The target is the bacterial acyl-coenzyme A thioesterase THEM4.

Target sequence: MNKKFHKNCFVCGKHSKNGLKLNFILHNNNTLSGEFKISKDYQGYDGILHGGIITAILDSSMIHLFYMKDGIELKTAKLNMRFIKPVPVEEPITIKAVACSDIRHFYKAKSRIICCDTIFAEAEGYFRK

Starting nanobody, numbered sequentially along the chain: QVQLAETGGGLVQPGGARTLSCAASESVGDEYILGWYRQAPGKPRELVAEILDEDITYYGDSLKGRFTISRDNAANTVNLQMNNLAPEDTALYYCNAFFRYGGIDTDYWGQGTQVTVSS

A model of the two together, with the target as the first chain:
């Protein structure tokens, strides 16, 4: 196991001073989740989580999914984002990621931000070693 | 059964460029991973490049950014642009099409096209 996996990562790294320090949990059905409350320090418009931060969180969730599931360190090749509703800062949100495929050197996953049982943002990611 | 035909091989001077093309006998859509492999004399076949869709690529470690794979699904072709060629790039280059359906993996291979970089 890589002892230094993302320790300085701005999303999940425990050693990133100004980072989000998000922790994800892998489940036994190829899904990963986390429940978080994101500080207003990461807002774009007042009360609204910055779209770039949403993108970083969803990307990280999919990278962590494959690392925790298979022990594989991947690089992002492509992200398709949908911003459906403004994601609130300072309120509980749920991140859910699911692996879609892994064929040859290519990996695909999806991830979503859920608030109040409604999808607020989603990503489809393509990854490679 | 998909048949693959490579073209564009031949003799090239060091530092030169060459484009290989591979035509598929049937429509190869985004469910196929297309690629180029090469085999130099006395060496195992090695991956050169693979492409998923038209914009997601993977390259073998030894190429140092000199090669570019692309695909044109309307023309049923996959191309390999090779730049700054060196004698170590001399090899038989193979086109590959990979398809997974129902948990079964299928590879189609061309007969190969020779690229020879003169000294």
């Amino acid at each position: 196991m890589n002892k230094k996996f993302h320790k300085n990562c701005f999303v999940c790294g425990k050693h990133s001073k100004n980072g989000l320090k998000l922790n994800f949990i892998l489940h036994n059905n190829n899904t990963l989740s986390g429940e978080f409350k994101i500080s207003k320090d990461y807002q774009g418009y007042d009360g609204i989580l910055h779209g770039g931060i949403i993108t970083a969180i969803l990307d990280s969730s999919m990278i962590h999914l494959f690392y925790m599931k298979d022990g594989i360190e991947l690089k992002t090749a492509k992200l398709n984002m949908r911003f459906i509703k403004p994601v609130p800062v300072e309120e509980p949100i749920t991140i859910k990621a699911v692996a879609c495929s892994d064929i040859r050197h290519f990996y695909k996953a999806k991830s979503r931000i859920i608030c109040c049982d409604t999808i607020f943002a989603e990503a489809e990611g393509y990854f490679r070693k | 059964q998909v048949q693959l035909a490579e073209t564009g091989g031949g003799l090239v001077q060091p530092g030169g460029a060459r484009t290989l093309s591979c035509a598929a006998s049937e429509s190869v859509g985004d469910e196929y991973i297309l690629g180029w492999y090469r085999q130099a004399p006395g060496k195992p076949r090695e991956l050169v490049a693979e492409i998923l869709d038209e914009d997601i690529t993977y390259y073998g470690d030894s190429l140092k950014g000199r090669f570019t794979i692309s695909r044109d699904n309307a023309a049923n072709t996959v191309n390999l642009q090779m730049n700054n060629l060196a004698p170590e790039d001399t090899a038989l280059y193979y086109c590959n099409a990979f398809f997974r359906y129902g948990g079964i993996d299928t590879d189609y291979w061309g007969q190969g096209t020779q690229v020879t970089v003169s000294s």

All structures and binding effects described here were predicted by computation, not measured.

## Candidate 1

Carrying the binder swaps Glu50 to Leu, Asn96 to Asp and Phe98 to Tyr, the modelled complex appeared far less stable than with the starting design. No reliable pose emerged. Glu50, in CDR2, had formed a salt bridge with target Arg104, hydrogen-bonded to His105 and rested against Phe106; leucine could supply neither polar bond. In CDR3, Asn96 had grazed target Arg104, while Phe98 had lain against Ile103 and Arg104. The lost charge pair was a plausible cause, though not isolated.

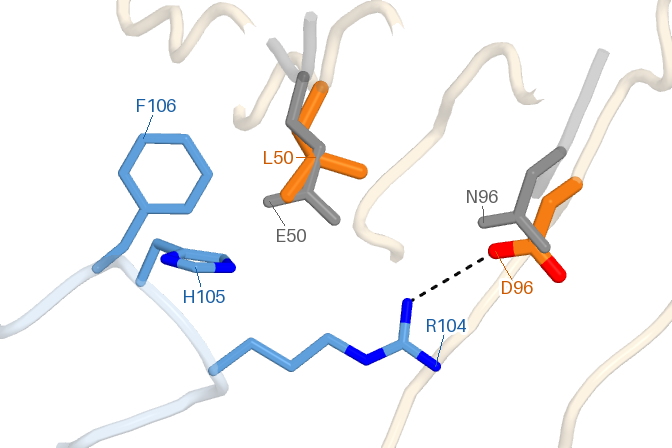
Glu50 to Leu and Asn96 to Asp near target Arg104, His105 and Phe106, with old side chains gray, new ones orange and target residues blue. Only one of the repeated predictions is pictured each time, with dashes for its possible hydrogen bonds; the text goes by what most predictions agree on, which may be fewer bonds.

## Candidate 2

The variant with Glu50 to Gly, Phe98 to Met and Arg100 to Trp was predicted to bind far less tightly than the working design, still the starting nanobody. Its placement was uncertain. Glycine removed the acid facing target Arg104, methionine replaced a flat ring with a flexible chain, and tryptophan added bulk where CDR3's Arg100 had met target Ile103. Any of these could have hurt.

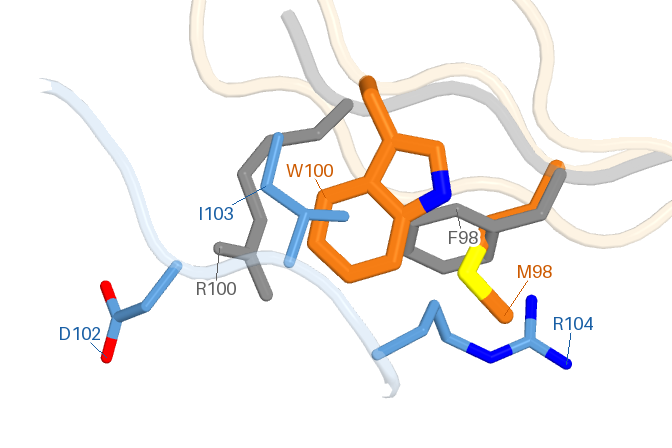
Arg100 to Trp and Phe98 to Met, laid onto the earlier pose, with target Asp102, Ile103 and Arg104.

## Candidate 3

For Asp55 to Glu with Arg100 to Lys, predicted binding was weaker than that of the working design, and no dependable pose was found. Asp55, in CDR2, had made a salt bridge with Lys78 on a target strand, and Arg100 had touched target Ile103. Both swaps preserved charge, so reach or shape may have mattered.

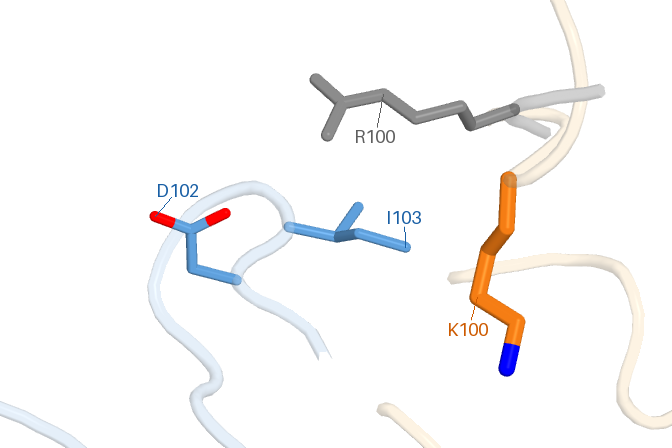
Arg100 to Lys beside target Asp102 and Ile103.

## Candidate 4

With Leu52 to Ile, Phe98 to Trp and Arg100 to Leu, the binder was expected to hold the target far less tightly. The model could not place it reliably. Leu52, in CDR2, had leaned on target Phe106, and both CDR3 residues had touched target Ile103. All the replacements were hydrophobic, suggesting that greasiness alone was not enough for this patch.

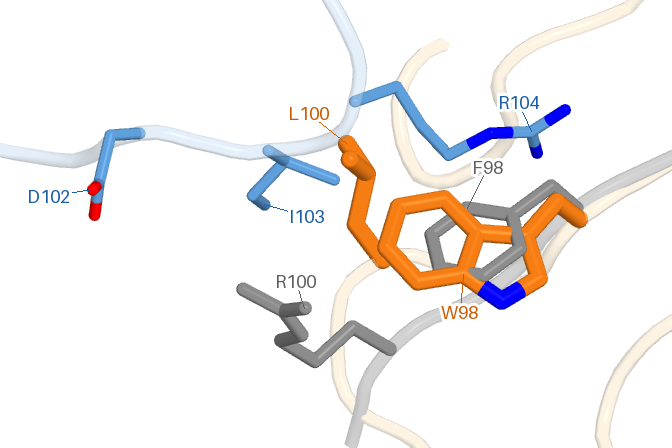
Phe98 to Trp and Arg100 to Leu, overlaid on the earlier pose, near target Asp102, Ile103 and Arg104.

## Candidate 5

Carrying Ile33 to Val, Leu52 to Tyr and Asp107 to Glu, the predicted complex appeared more stable than with the working design. Where leucine had reached only target Phe106, Tyr52 also met Ile103 and Tyr126, a broad surface suited to an aromatic ring. Val33, in CDR1, retained contact with target Ile103, Arg104 and Phe106, and Glu107, in CDR3, kept the salt bridge to Arg104.

Elsewhere, binder Asn96 gained a hydrogen bond to target Arg104, Asp53 met target Tyr126, and Arg100 traded target Ile103 for a salt bridge with Asp102. Binder Asp55 and Tyr58 lost packing against target Lys78 and Arg128, respectively. The tyrosine offered a likely explanation, but the swaps were not separated. All three were carried forward.

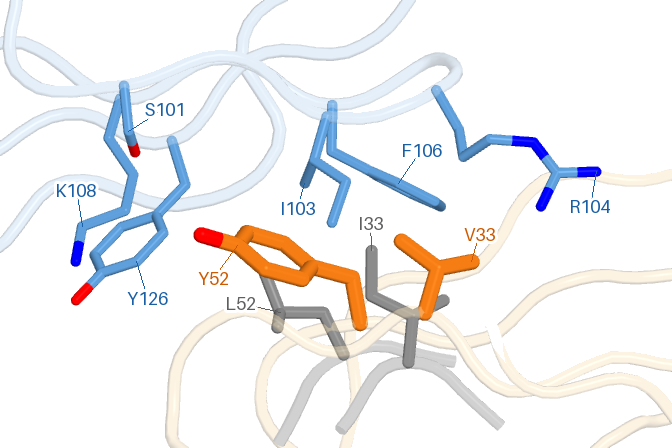
Ile33 to Val and Leu52 to Tyr among target Ser101, Ile103, Arg104, Phe106, Lys108 and Tyr126.

## Candidate 6

The variant with Tyr52 to Pro and Tyr58 to Leu was computed to bind far less tightly than the working design, with no trustworthy pose. The swaps removed CDR2 rings that had flanked target Phe106, with Tyr58 also touching target His105. Smaller side chains probably covered less of this surface, and proline may have strained the backbone.

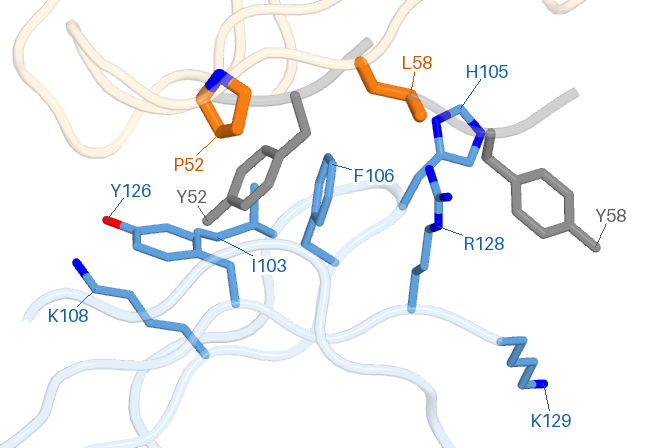
Tyr52 to Pro and Tyr58 to Leu facing target Ile103, His105, Phe106, Tyr126 and their neighbours.

## Candidate 7

For Val28 to Asp with Gly29 to Ala, predicted binding was stronger than that of the working design. Neither CDR1 position touched the target consistently, before or after. Binder Glu50 added packing against target Arg104, while Arg100 regained target Ile103 and lost its salt bridge to Asp102. Direct contacts did not explain the gain; a change in loop shape was one possibility. Both swaps joined the working design.

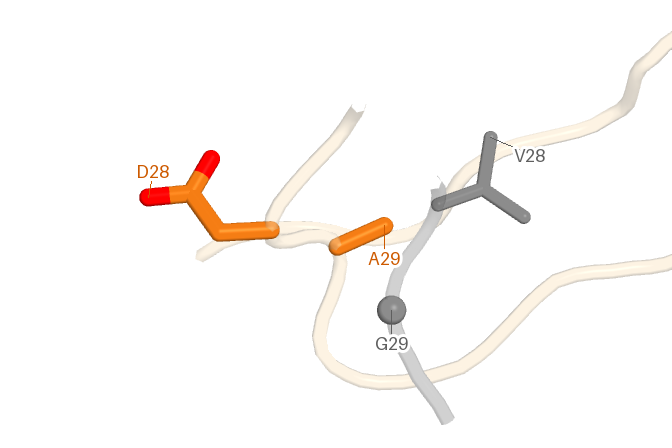
Val28 to Asp and Gly29 to Ala, with the old binder laid onto the new pose and no target residue near enough to draw.

## Candidate 8

With Tyr32 to Met, Tyr52 to Ile and Tyr58 to Thr, the binder appeared in the model to hold the target less tightly. Ile52 kept target Phe106 but lost Ile103 and Tyr126. Thr58 also kept Phe106, exchanging target His105 and Lys129 for Arg128. Met32, in CDR1, lost a marginal contact with target Ile103. Binder Asp53's salt bridge to target Lys78 and Glu50's packing against target Arg104 also disappeared. The result was consistent with the CDR2 rings providing useful coverage.

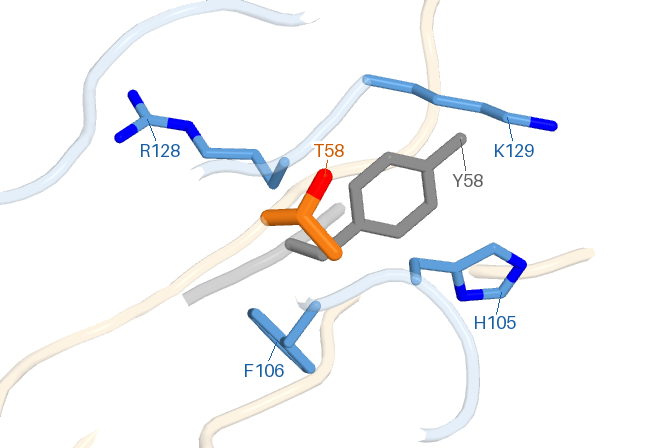
Tyr58 to Thr beside target His105, Phe106, Arg128 and Lys129.

## Candidate 9

Carrying Glu31 to Trp, Asp53 to Glu and Asp55 to Gly, the modelled complex appeared far less stable than with the working design. No clear pose remained. Glu31, in CDR1, had hydrogen-bonded to target Ser101 and touched Ile103, and both aspartates had paired with target Lys78. Tryptophan could not accept that hydrogen bond and glycine removed an acid, so both sites may have suffered.

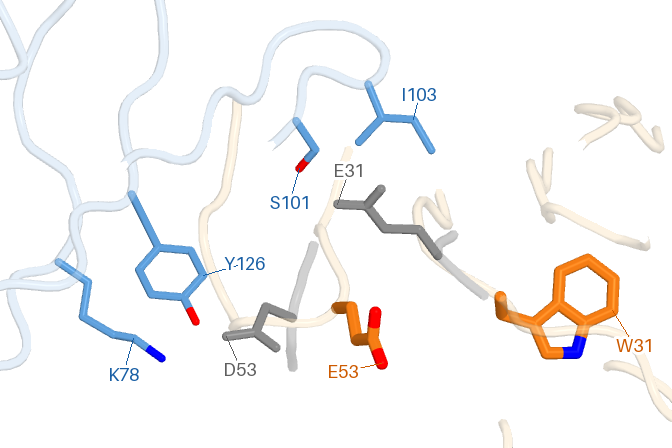
Asp53 to Glu and Glu31 to Trp, placed on the earlier pose, with target Lys78, Ser101, Ile103 and Tyr126.

## Candidate 10

The variant with Asp55 to Glu and Glu107 to Trp was predicted to bind far less tightly than the working design and could not be positioned reliably. Position 55 kept its charge toward target Lys78, but tryptophan could not replace Glu107's salt bridge to target Arg104. That loss may have been costly, although Asp55 to Glu had also featured in the weaker prediction for candidate 3.

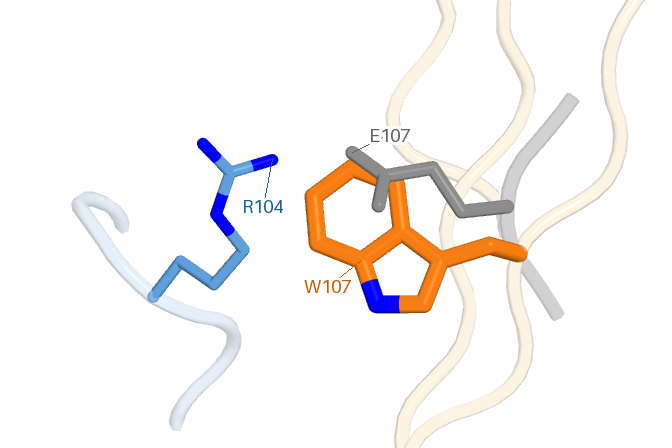
Glu107 to Trp next to target Arg104.

## Candidate 11

For Glu50 to Ser, Asp55 to Arg and Phe98 to Lys, computed binding was far weaker than that of the working design. The pose was unresolved. The swaps removed acids paired with target Arg104 and Lys78 and put positive charges near both, with lysine displacing the ring beside target Ile103. Repulsion plausibly compounded the lost contacts.

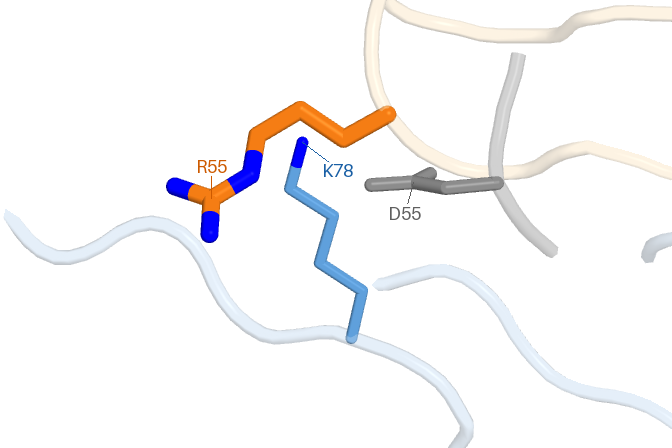
Asp55 to Arg next to target Lys78.

## Candidate 12

With Glu50 to Thr, Tyr52 to Ser and Arg100 to Lys, the binder was expected to hold the target less tightly. Thr50 merely rested against target His105, losing the hydrogen bond there and its contacts with Arg104 and Phe106. Ser52 reached only target Phe106. Lys100 preserved arginine's hydrogen bond to the backbone of target Asp102 and its contact with Ile103, which pointed suspicion toward the other swaps.

Binder Glu54 took over the salt bridge to target Lys78 from Asp53 and Asp55 and met target Tyr126, while binder Ile56 lost contact with Lys78.

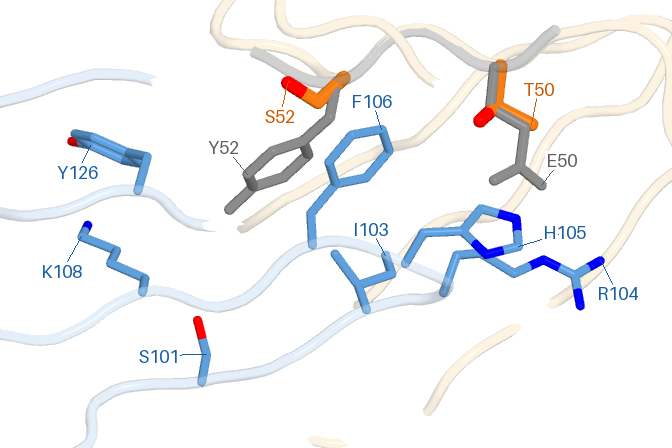
Glu50 to Thr and Tyr52 to Ser near target Ile103, Arg104, His105, Phe106, Tyr126 and their neighbours.

## Candidate 13

Carrying Glu31 to Gly and Phe98 to Arg, the predicted complex appeared far less stable than with the working design, and no settled pose emerged. Glycine removed the side chain that had bonded to target Ser101. Arginine put a positive charge where a ring had lain against target Ile103 and Arg104, probably a poor match for both.

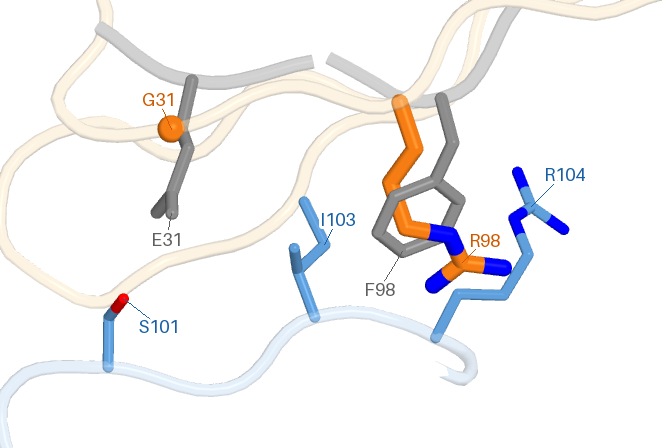
Phe98 to Arg and Glu31 to Gly with target Ser101, Ile103 and Arg104.

## Candidate 14

The variant with Tyr32 to Leu and Ile51 to Met was predicted to bind about as tightly as the working design. Tyr32 had only brushed target Ile103, and neither leucine there nor either residue at CDR2 position 51 made lasting contact. These side chains seemed peripheral, and the swaps were not kept.

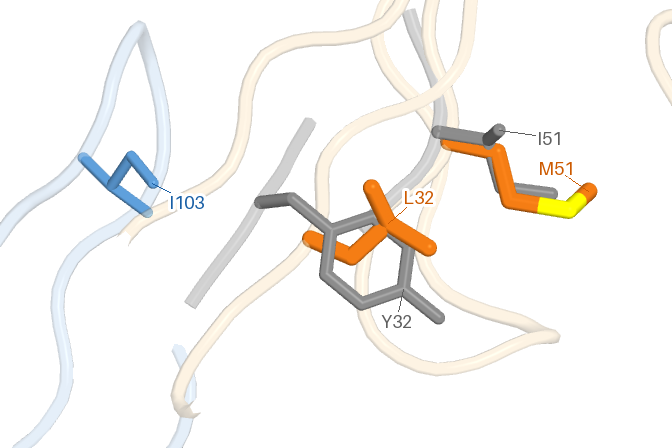
Tyr32 to Leu and Ile51 to Met, shown with target Ile103.

## Candidate 15

For Asp53 to Gln with Ile56 to Val, both in CDR2, predicted binding was stronger than that of the working design. Gln53 gave up the salt bridge to target Lys78 and only skimmed Lys108 and Tyr126. The smaller Val56 retained contact with target Lys78, Phe106 and Tyr126.

Binder Glu54 now engaged target Lys78 through a salt bridge, packing and a backbone hydrogen bond. Binder Asp55 lost its bridge to that lysine, and Tyr58 lost target Lys129. The loop may have seated better in this arrangement, though Glu54 pairing had not rescued candidate 12. Both swaps were carried forward.

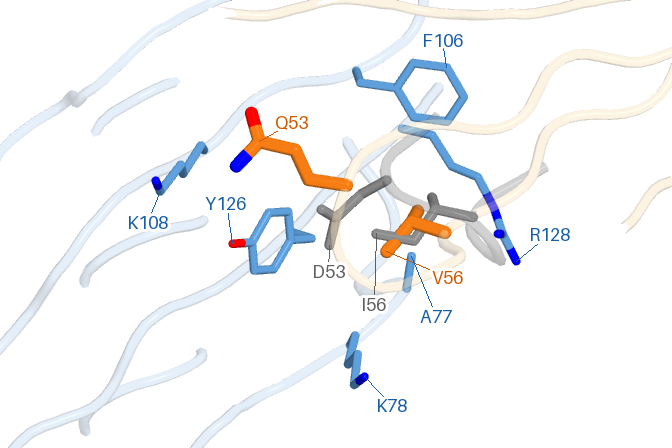
Ile56 to Val and Asp53 to Gln among target Ala77, Lys78, Phe106, Lys108, Tyr126 and Arg128.

## Candidate 16

With Val33 to Trp and Thr57 to Tyr, the binder was computed to hold the target far less tightly, without a credible pose. Val33 had nestled against target Ile103, Arg104 and Phe106, where isoleucine had also fitted but tryptophan probably lacked room. Thr57, in CDR2, had made a backbone hydrogen bond to target Arg128, which a larger side chain could have disturbed indirectly.

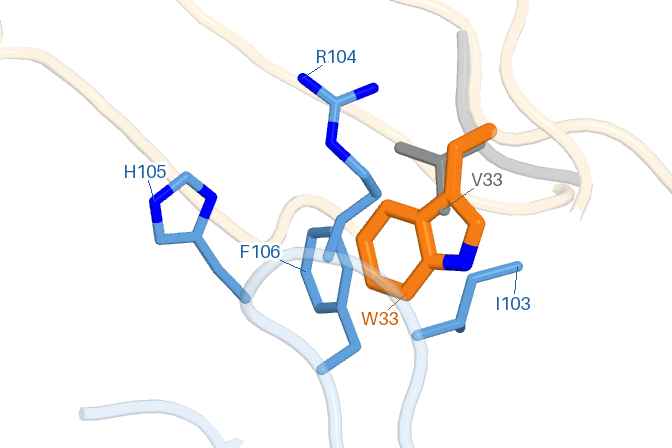
Val33 to Trp, laid onto the earlier pose, against target Ile103, Arg104, His105 and Phe106.

## Candidate 17

Carrying Tyr32 to Arg, Thr57 to Leu and Phe98 to Thr, the modelled complex appeared far less stable than with the working design. Its arrangement was uncertain. Threonine offered less surface to target Ile103 and Arg104 than Phe98 had, leucine altered the residue bonded to target Arg128, and arginine added charge near Ile103. Their separate effects could not be distinguished.

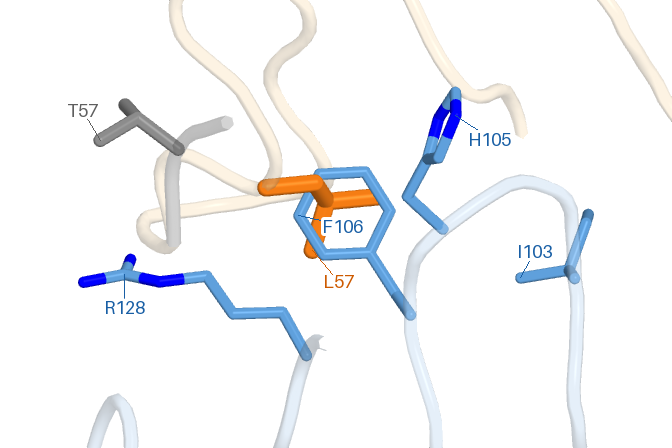
Thr57 to Leu, overlaid on the earlier pose, with target Ile103, His105, Phe106 and Arg128.

## What the predictions favored

Candidate 15 was the best design, combining Val28 to Asp, Gly29 to Ala, Ile33 to Val, Leu52 to Tyr, Asp53 to Gln, Ile56 to Val and Asp107 to Glu. Its predicted binding was far stronger than the starting nanobody's, with moderate confidence in the interface.

Final sequence: QVQLAETGGGLVQPGGARTLSCAASESDADEYVLGWYRQAPGKPRELVAEIYQEDVTYYGDSLKGRFTISRDNAANTVNLQMNNLAPEDTALYYCNAFFRYGGIDTEYWGQGTQVTVSS

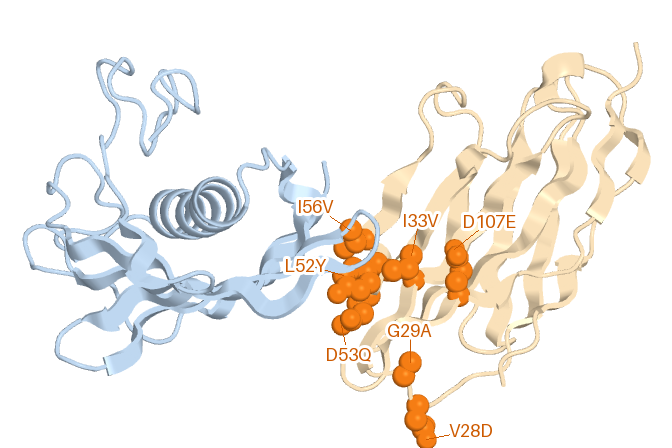
The whole final complex, with the target pale blue, the binder pale orange and side chains that differ from the start as orange spheres.

The predictions favored acids and hydrogen-bonding partners around the target's loop residue Arg104: binder Glu50 and Glu107 for salt bridges, supported by Asn96 and framework Tyr37. Target Lys78 also suited an acid, finally binder Glu54. Binder Glu31, Thr57 and Arg100 added hydrogen bonds to target Ser101, Arg128 and the Asp102 backbone, respectively.

Across target Ile103, Phe106 and Tyr126, the favored binder combined aromatic rings at 52, 58 and 98 with compact branched side chains at 33 and 56. Every candidate replacing Glu50, Tyr52, Asp55, Tyr58 or Phe98 fared worse, though always with several swaps at once, and Asp55's role remained unclear because it ended without a steady contact. With that caution, the predictions favored avoiding bulk at 33 and 57, loss of the rings or of the acids facing target Arg104, and new positive charge near target Arg104 or Lys78.